Side-chain replacements in a minibinder against a Ligilactobacillus sigma-70 region 4 protein

A helical surface that places acidic side chains and an arginine beside a hydrophobic patch poses a mixed chemical problem: a binder has to cover the nonpolar atoms without leaving the neighbouring charges cut off from both water and partners. The site considered here, on an RNA polymerase sigma-70 region 4 domain-containing protein from Ligilactobacillus, was of this kind. All structures were predicted, and all changes in binding were computed from those structures rather than measured.

Target sequence: MTLTKHEKQICDNVRYFFKHDFERYSQLAELADLKSVRYDATNSSTNINRQEDKVIDASYYQEITDTVIEVVERIQDKRLKSVIKYRYFEHLSVWRISERMQYSESTIKQLINKALLLFAEMLAIITDIDLRKDDYIEKH

Starting minibinder, 64 residues: DEREFKIFQIKIVHYILRSNRRAKDPKAKEELAALLEEADNATTIDQLKAVEAKTDAVVKEYSQ

Here is the predicted structure of the unmutated complex.
């Protein structure tokens, strides 16, 4: 279906979020997890200054990552849930998704847009991340 | 109104899910899973407030 200008901007913001922000948060969460294990193994040789200078708040990045996954999992429409997971968690192309789900590429693109709009709405309820703001990309 | 209920339900469901992810004790996870079902089946704001209070109690009981 045809999206309004505002809806197109929301979809662009969500695509930007997944490509740039969520990918970065996921990587930082993984590094923080590895760093936590490494520090536990060397807990007897502490370096407070190095740890303070290099502190990664694992709970913050892990919380955002978990929240994004939660929002996607709580999508009630199974088609919308599947297309967003395929596109943004498994990184499949629209063509590959259309092959798996047996819908046209045009239909898959429409489903993705609907899923992105819903995702932005749900995320704004439970986080401070509001992907519905027109200037999201400019500020990030 | 119905929009207020939905927003509160989303917030309470999120709280329970976050608490479950952080819980280490299997008994706490089991209790939180039951509370998630209560939140999903709730039809009034008062029912959601009751679920919130029960969730607070579980979190407090199984944390230091």
């Amino acid at each position: 279906m045809t999206l309004t200008k505002h809806e197109k901007q929301i979809c662009d913001n969500v695509r930007y979020f997944f490509k740039h922000d969520f990918e970065r948060y996921s990587q930082l969460a993984e590094l923080a997890d590895l760093k936590s294990v490494r520090y536990d193994a060397t807990n007897s040789s502490t370096n407070i200054n190095r740890q303070e200078d290099k502190v990664i708040d694992a709970s913050y990045y892990q919380e955002i990552t978990d929240t994004v996954i939660e929002v996607v999992e709580r999508i009630q429409d199974k088609r919308l849930k599947s297309v967003i997971k395929y596109r943004y968690f498994e990184h499949l192309s629209v063509w590959r998704i259309s092959e798996r789900m047996q819908y046209s590429e045009s239909t898959i693109k429409q489903l993705i847009n609907k899923a992105l709009l819903l995702f932005a709405e749900m995320l704004a309820i439970i986080t401070d991340i509001d992907l519905r703001k027109d200037d999201y990309i400019e500020k990030h | 109104d119905e929009r207020e209920f939905k927003i509160f339900q989303i917030k309470i469901v999120h709280y329970i899910l976050r608490s479950n992810r952080r819980a280490k004790d299997p008994k706490a996870k089991e209790e939180l899973a039951a509370l998630l079902e209560e939140a999903d089946n709730a039809t009034t704001i008062d029912q959601l407030k009751a679920v919130e209070a029960k969730t607070d109690a579980v979190v407090k009981e199984y944390s230091q």

In the starting model, the binder's first helix supplied most of the interface. Its I7, I10 and K11 lay against target I125, while V13, H14 and L17 covered the area around target E70 and R74. Further along, binder R18, R21 and R22 faced the acidic group of target E63, D66 and E70. From the second helix, binder D40 paired with target R74. Each candidate was made from and compared with the best design up to that point, called the parent sequence. Replacements always refer to the binder.

Candidate 1 carried E61K, in the third helix, and underperformed in silico. The original glutamate had no persistent contact with the target, yet the lysine variant could not be placed on the target with confidence. The contacts did not explain this result, and the starting design remained the parent sequence.

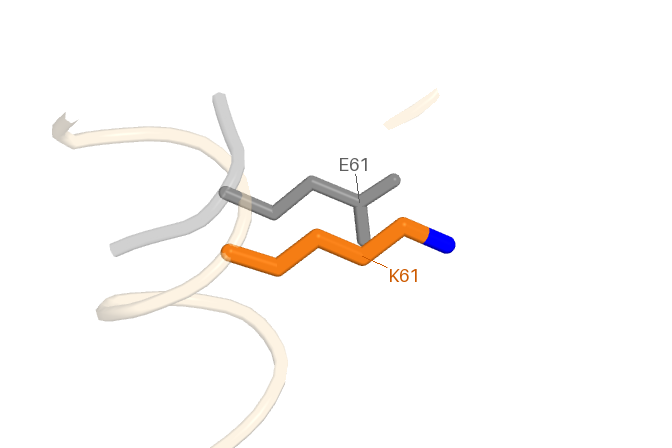
The E61K site, with no target residue near enough to draw; close-ups show the old side chain in gray, the new one in orange and target residues in blue. Here and below, any dashes link polar atoms that lie close in one sampled model; the description keeps to bonds found in a majority of the models.

With R21N in candidate 2, predicted affinity fell. The arginine, on the first helix, had formed salt bridges with target E63, D66 and E70, and no reliable binding arrangement emerged without it. Asparagine is short and neutral, so it probably lacked both the reach and the charge to engage this acidic cluster.

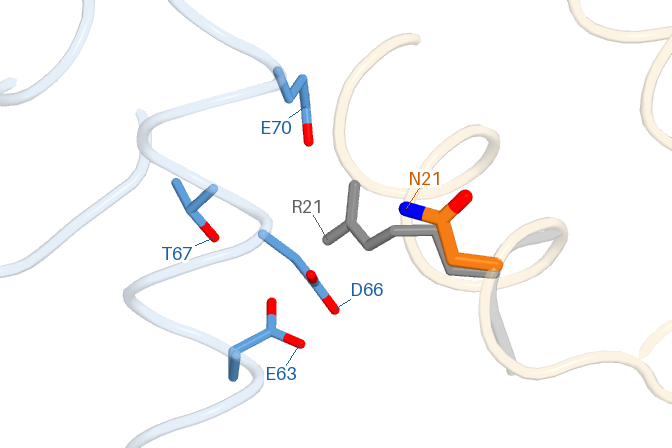
R21N laid onto the earlier design's pose, with target E63, D66, T67 and E70.

Candidate 3 combined I10M/H14N on the first helix and was inferior by the score. Binder I10 had rested on target I125, while H14 had hydrogen-bonded to target E70 and also touched T67 and I126. The variant's position on the target was uncertain, and the loss could not be assigned to either replacement alone.

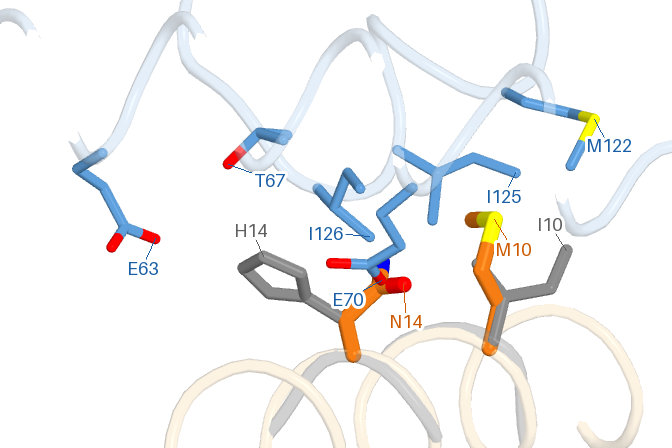
I10M/H14N superimposed on the earlier design's pose, near target T67, E70, I125 and I126.

Candidate 4 introduced I10F, and predicted affinity rose sharply. Where isoleucine had reached only target I125, phenylalanine also met R74, M122 and I126. The broad ring plausibly covered the hydrophobic patch more fully in this background, although binder H14 lost its contact with target T67. This candidate became the parent sequence.

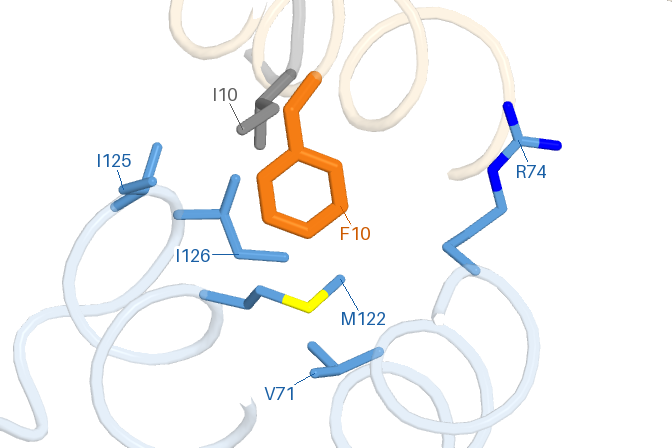
I10F among target V71, R74, M122, I125 and I126.

For D40P, in candidate 5, the predicted effect was strongly negative. The replacement removed the carboxylate that had paired with target R74, and the complex could no longer be modelled with confidence. Proline also lacks the backbone amide hydrogen used in helical hydrogen bonding, so distortion of the second helix may have added to the cost of the missing charge.

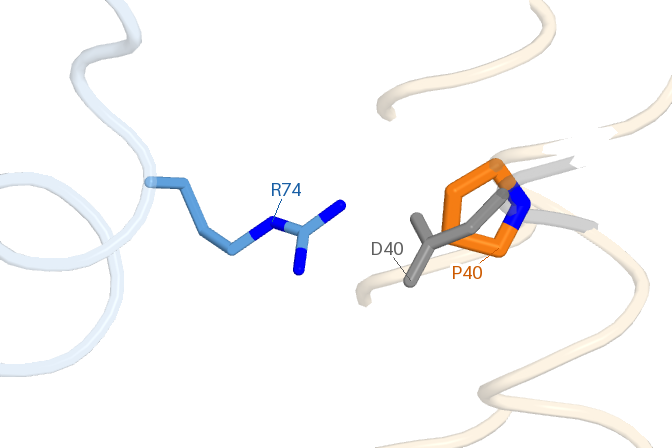
D40P overlaid on the earlier design's pose, beside target R74.

Candidate 6, bearing V13A on the first helix, outperformed the parent sequence in silico. Valine had pressed against target R74, whereas alanine only grazed it. A smaller side chain may have left the arginine more room, and alanine also suits a helix better than β-branched valine does. V13A was carried forward together with I10F.

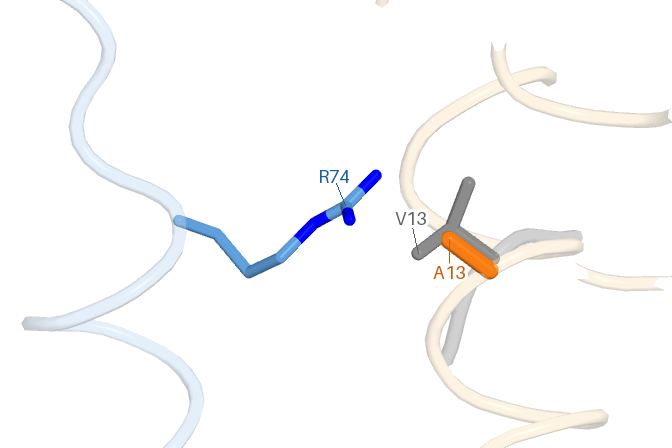
V13A next to target R74.

Candidate 7 carried H14F and was far inferior by the score. Histidine had hydrogen-bonded to target E70 and lain against I126. Phenylalanine touched a wider area, adding target T67, V71 and R74, but could not form that bond. Binder R21 also lost its salt bridges to target E63 and E70, and binder R18 left E63 as R22 paired with it. The added nonpolar contact apparently did not repay the disruption of these polar interactions.

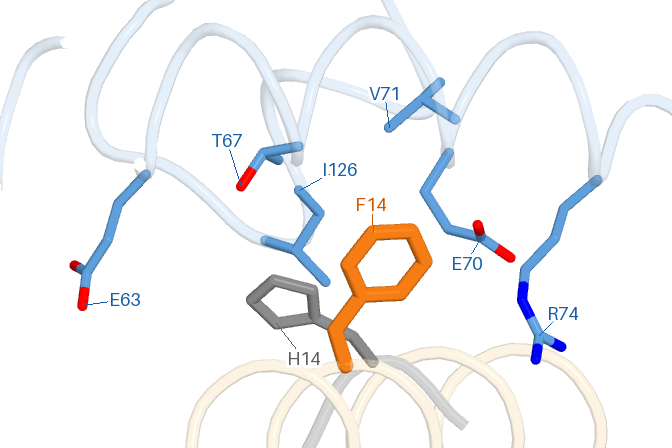
H14F with target E63, T67, E70, V71, R74 and I126.

The reversion F10I in candidate 8 left predicted affinity about unchanged. Position 10 again touched only target I125, while binder L17 gained contact with target R74. The ring's earlier advantage thus seemed to depend on context: with alanine at position 13, L17 may have compensated for the smaller side chain. The parent sequence kept F10.

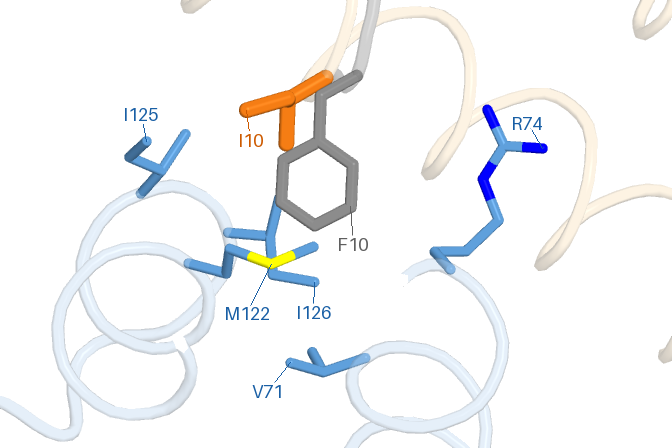
F10I facing target V71, R74, M122, I125 and I126.

In candidate 9, H14S made predicted affinity fall steeply. No dependable model of the complex was obtained. Serine can form hydrogen bonds, but it was probably too short to reproduce histidine's bond to target E70 or its packing against target I126, which suggested that polarity alone was insufficient here.

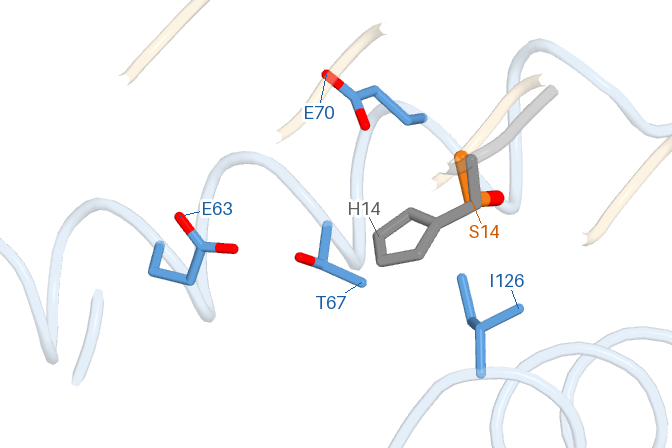
H14S near target E63, T67, E70 and I126.

Candidate 10 joined F10I/E61K, and the predicted effect was neutral. As in candidate 8, I10 contacted only target I125 and binder L17 picked up target R74. Neither residue at position 61 engaged the target steadily. E61K therefore showed no evident cost in this background, unlike in the starting design. Neither replacement was retained.

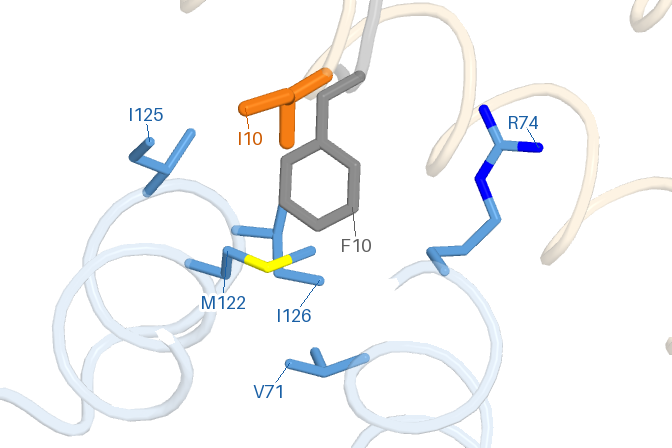
The F10I replacement of candidate 10, with target R74, M122, I125 and I126.

Candidate 11, A13G/R21K, underperformed by a wide margin in silico. Glycine, like alanine, scarcely reached target R74. Lysine kept the salt bridge to target D66 but not those to E63 and E70. Target R74 lost its pairing with binder D40, while gaining a backbone hydrogen bond from binder F10 and contact with L17. Lysine's compact charged group may have spanned the acidic cluster less well than arginine's, and glycine may have loosened the helix, but these effects were not separated.

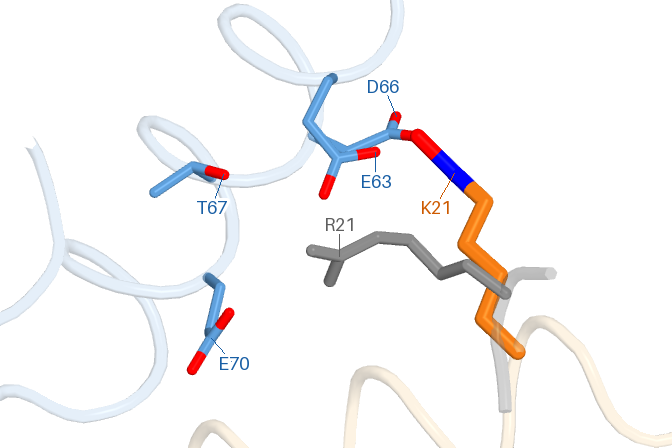
R21K opposite target E63, D66, T67 and E70.

With H14Y in candidate 12, the predicted effect was markedly negative. Tyrosine stayed against target I126 but hydrogen-bonded to T67 instead of E70, and binder R22 gained a salt bridge to target E63. Taken with the phenylalanine and serine variants, this suggested that the position needed a polar group at the right distance from target E70, which neither a ring nor a hydroxyl guaranteed.

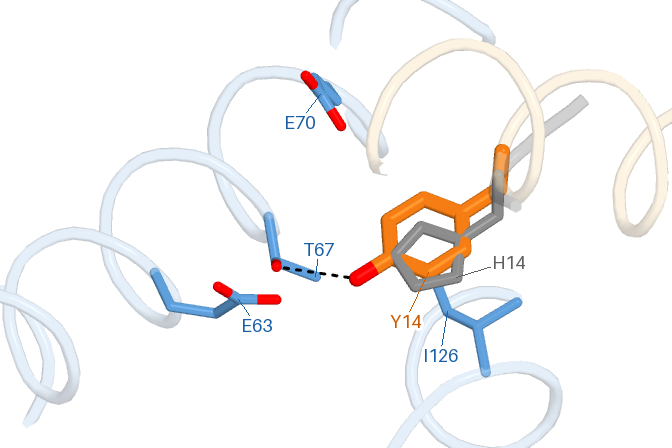
H14Y alongside target E63, T67, E70 and I126.

Candidate 13 contained R21I/L36F and was greatly inferior by the score. Binder L36, on the second helix, had made only marginal contact with target R74, whereas R21 had paired with the acidic cluster. The variant had no well-defined placement. A nonpolar residue facing carboxylates was a likely cause, in line with R21N, although the added bulk at position 36 could also have contributed.

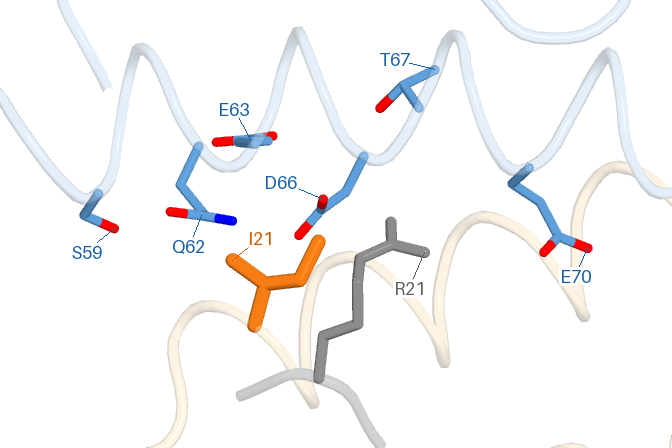
R21I with target S59, Q62, E63, D66, T67 and E70.

Candidate 14 reversed a charge early in the first helix through R3E and was about level with the parent sequence by the score. A salt bridge to target E121 gave way to a close approach of like charges. The contacts did not account for this tolerance, though an ion pair at the edge of an interface can be largely screened by water. R3 was kept.

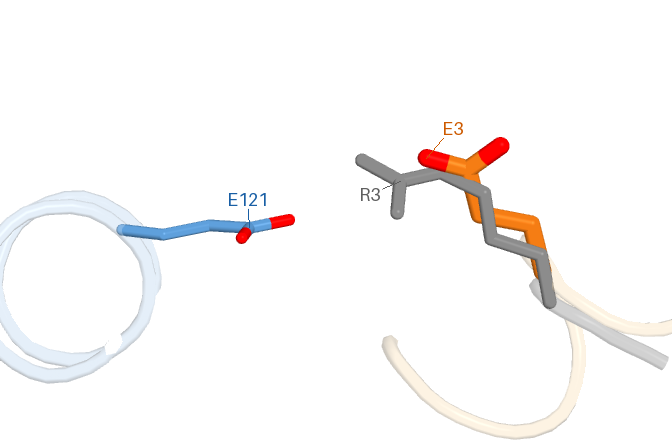
R3E beside target E121.

After A13I in candidate 15, predicted affinity fell substantially. Isoleucine packed against target R74, which alanine had only brushed. Since valine had also made this contact and ranked below alanine, a larger β-branched residue appeared to crowd the arginine, strain the helix, or both.

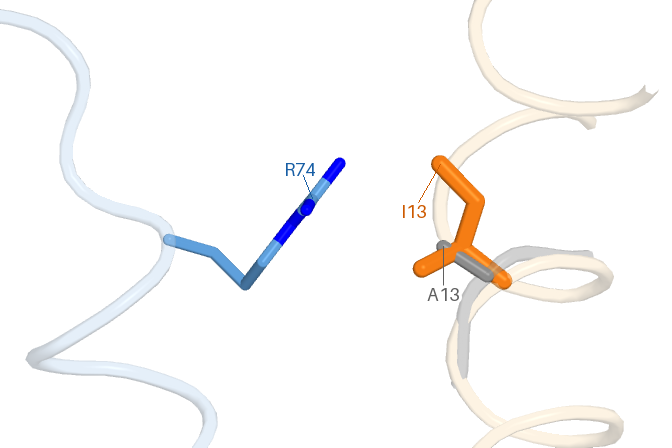
A13I and target R74.

Candidate 16 placed I7F on the first helix and underperformed severely in silico. Isoleucine had contacted target I125; phenylalanine extended to target L118 and E121 as well, and binder F10 gained contact with target V71. These gains offered no clear explanation for the result. The ring may have shielded the E121 carboxylate from water or altered how the helix sat.

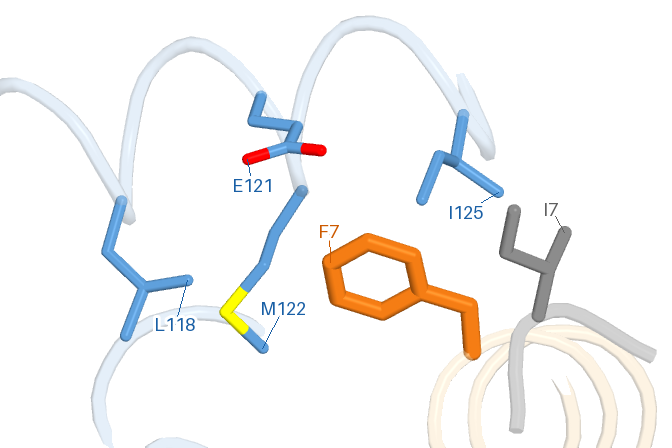
I7F near target L118, E121, M122 and I125.

For candidate 17, L36K/D40A on the second helix, the predicted effect was strongly negative. Both original residues had faced target R74, the leucine glancingly and the aspartate through a salt bridge, and the variant yielded no trustworthy complex. Removing a negative charge while adding a positive one probably made this surface inhospitable to the arginine, although the share of each replacement was unknown.

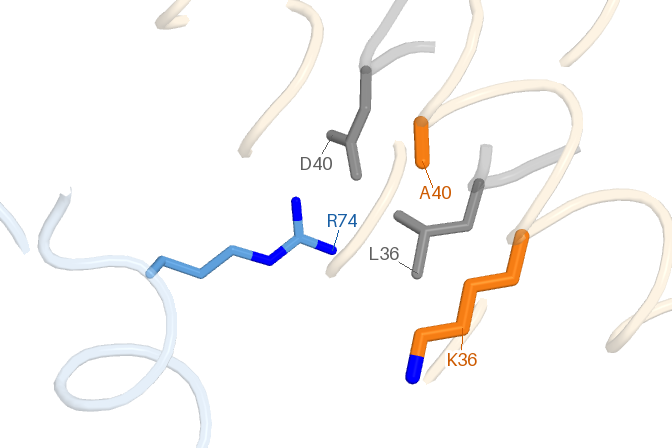
L36K/D40A around target R74.

Candidate 18 paired I7W/F10N, and predicted affinity fell far below that of the parent sequence. Binder I7 and F10 had together covered target M122, I125 and I126, with F10 also meeting target R74. The new binding arrangement was unresolved. Tryptophan may have been too large, as I7F suggested, and asparagine too polar for the patch, but neither was tested alone.

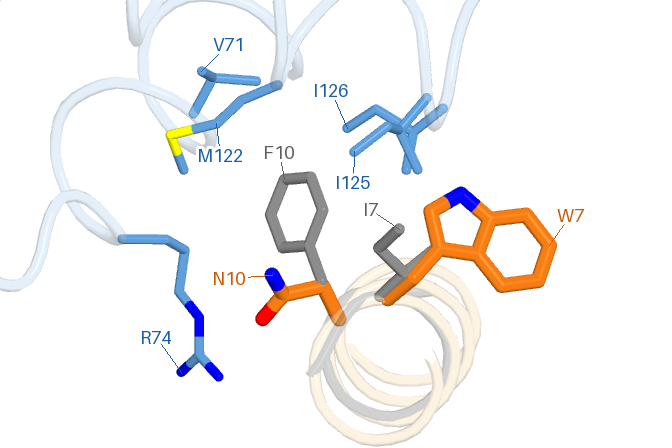
I7W/F10N laid onto the earlier design's pose, with target R74, M122, I125 and I126.

Candidate 19 carried D1S/F10Y and was superior by the score. Tyrosine preserved the packing against target M122, I125 and I126 and added a hydrogen bond to the M122 backbone. The ring no longer lay against target R74, which binder L17 now contacted. Position 1, in the terminal loop, had no lasting target contact before or after. The new hydrogen bond was the more plausible source of the gain, although no variant isolated it. Both replacements were kept.

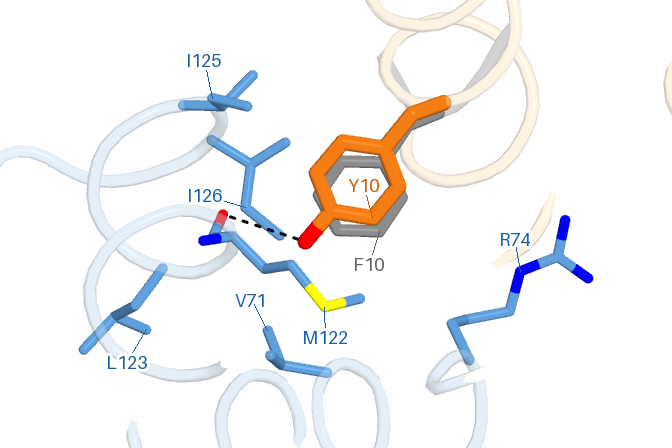
F10Y among target V71, R74, M122, L123, I125 and I126.

Candidate 19 was the best design overall. It differed from the start by D1S/I10Y/V13A, was far superior to it by the score, and had a confidently predicted interface.

Final sequence: SEREFKIFQYKIAHYILRSNRRAKDPKAKEELAALLEEADNATTIDQLKAVEAKTDAVVKEYSQ

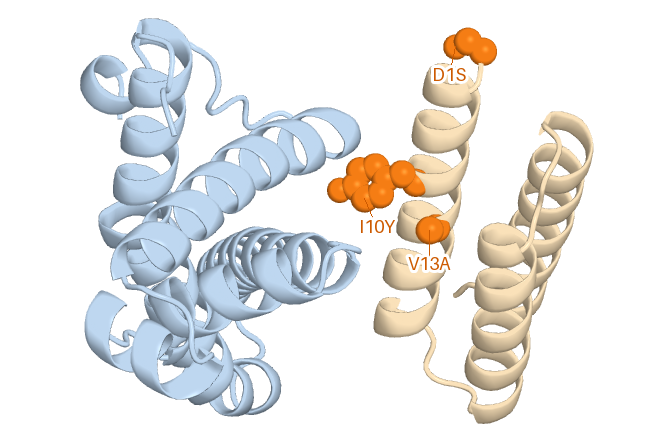
The whole final complex, with the target in pale blue, the binder in pale orange and the side chains that differ from the start as orange spheres.

Taken together, the predictions favored a binder helix that matched the target's progression from hydrophobic to acidic surface. Over target M122, I125 and I126, they favored isoleucine at binder position 7, with K11 alongside, and a largely nonpolar residue at position 10. The best design used tyrosine there, combining packing with a hydrogen bond to the target backbone, although isoleucine matched phenylalanine once position 13 was alanine. In the middle of the helix, they favored that small alanine beside target R74 and histidine at position 14 to bond with target E70, with binder L17 lying against both target residues. At the acidic end, they favored arginine at position 21, accompanied in the final model by binder R18 and R22 pairing with target E63. On the second helix, they favored keeping aspartate at position 40 opposite target R74.

The predictions disfavored an aromatic ring at position 7, β-branched bulk at position 13, and every candidate that replaced binder H14, R21 or D40, while tolerating a charge reversal at position 3. More contact was not in itself a guide, since larger side chains at positions 7, 13 and 14 touched more of the target yet lowered predicted affinity. The favored designs covered the hydrophobic patch while keeping suitable polar partners for the charges beside it.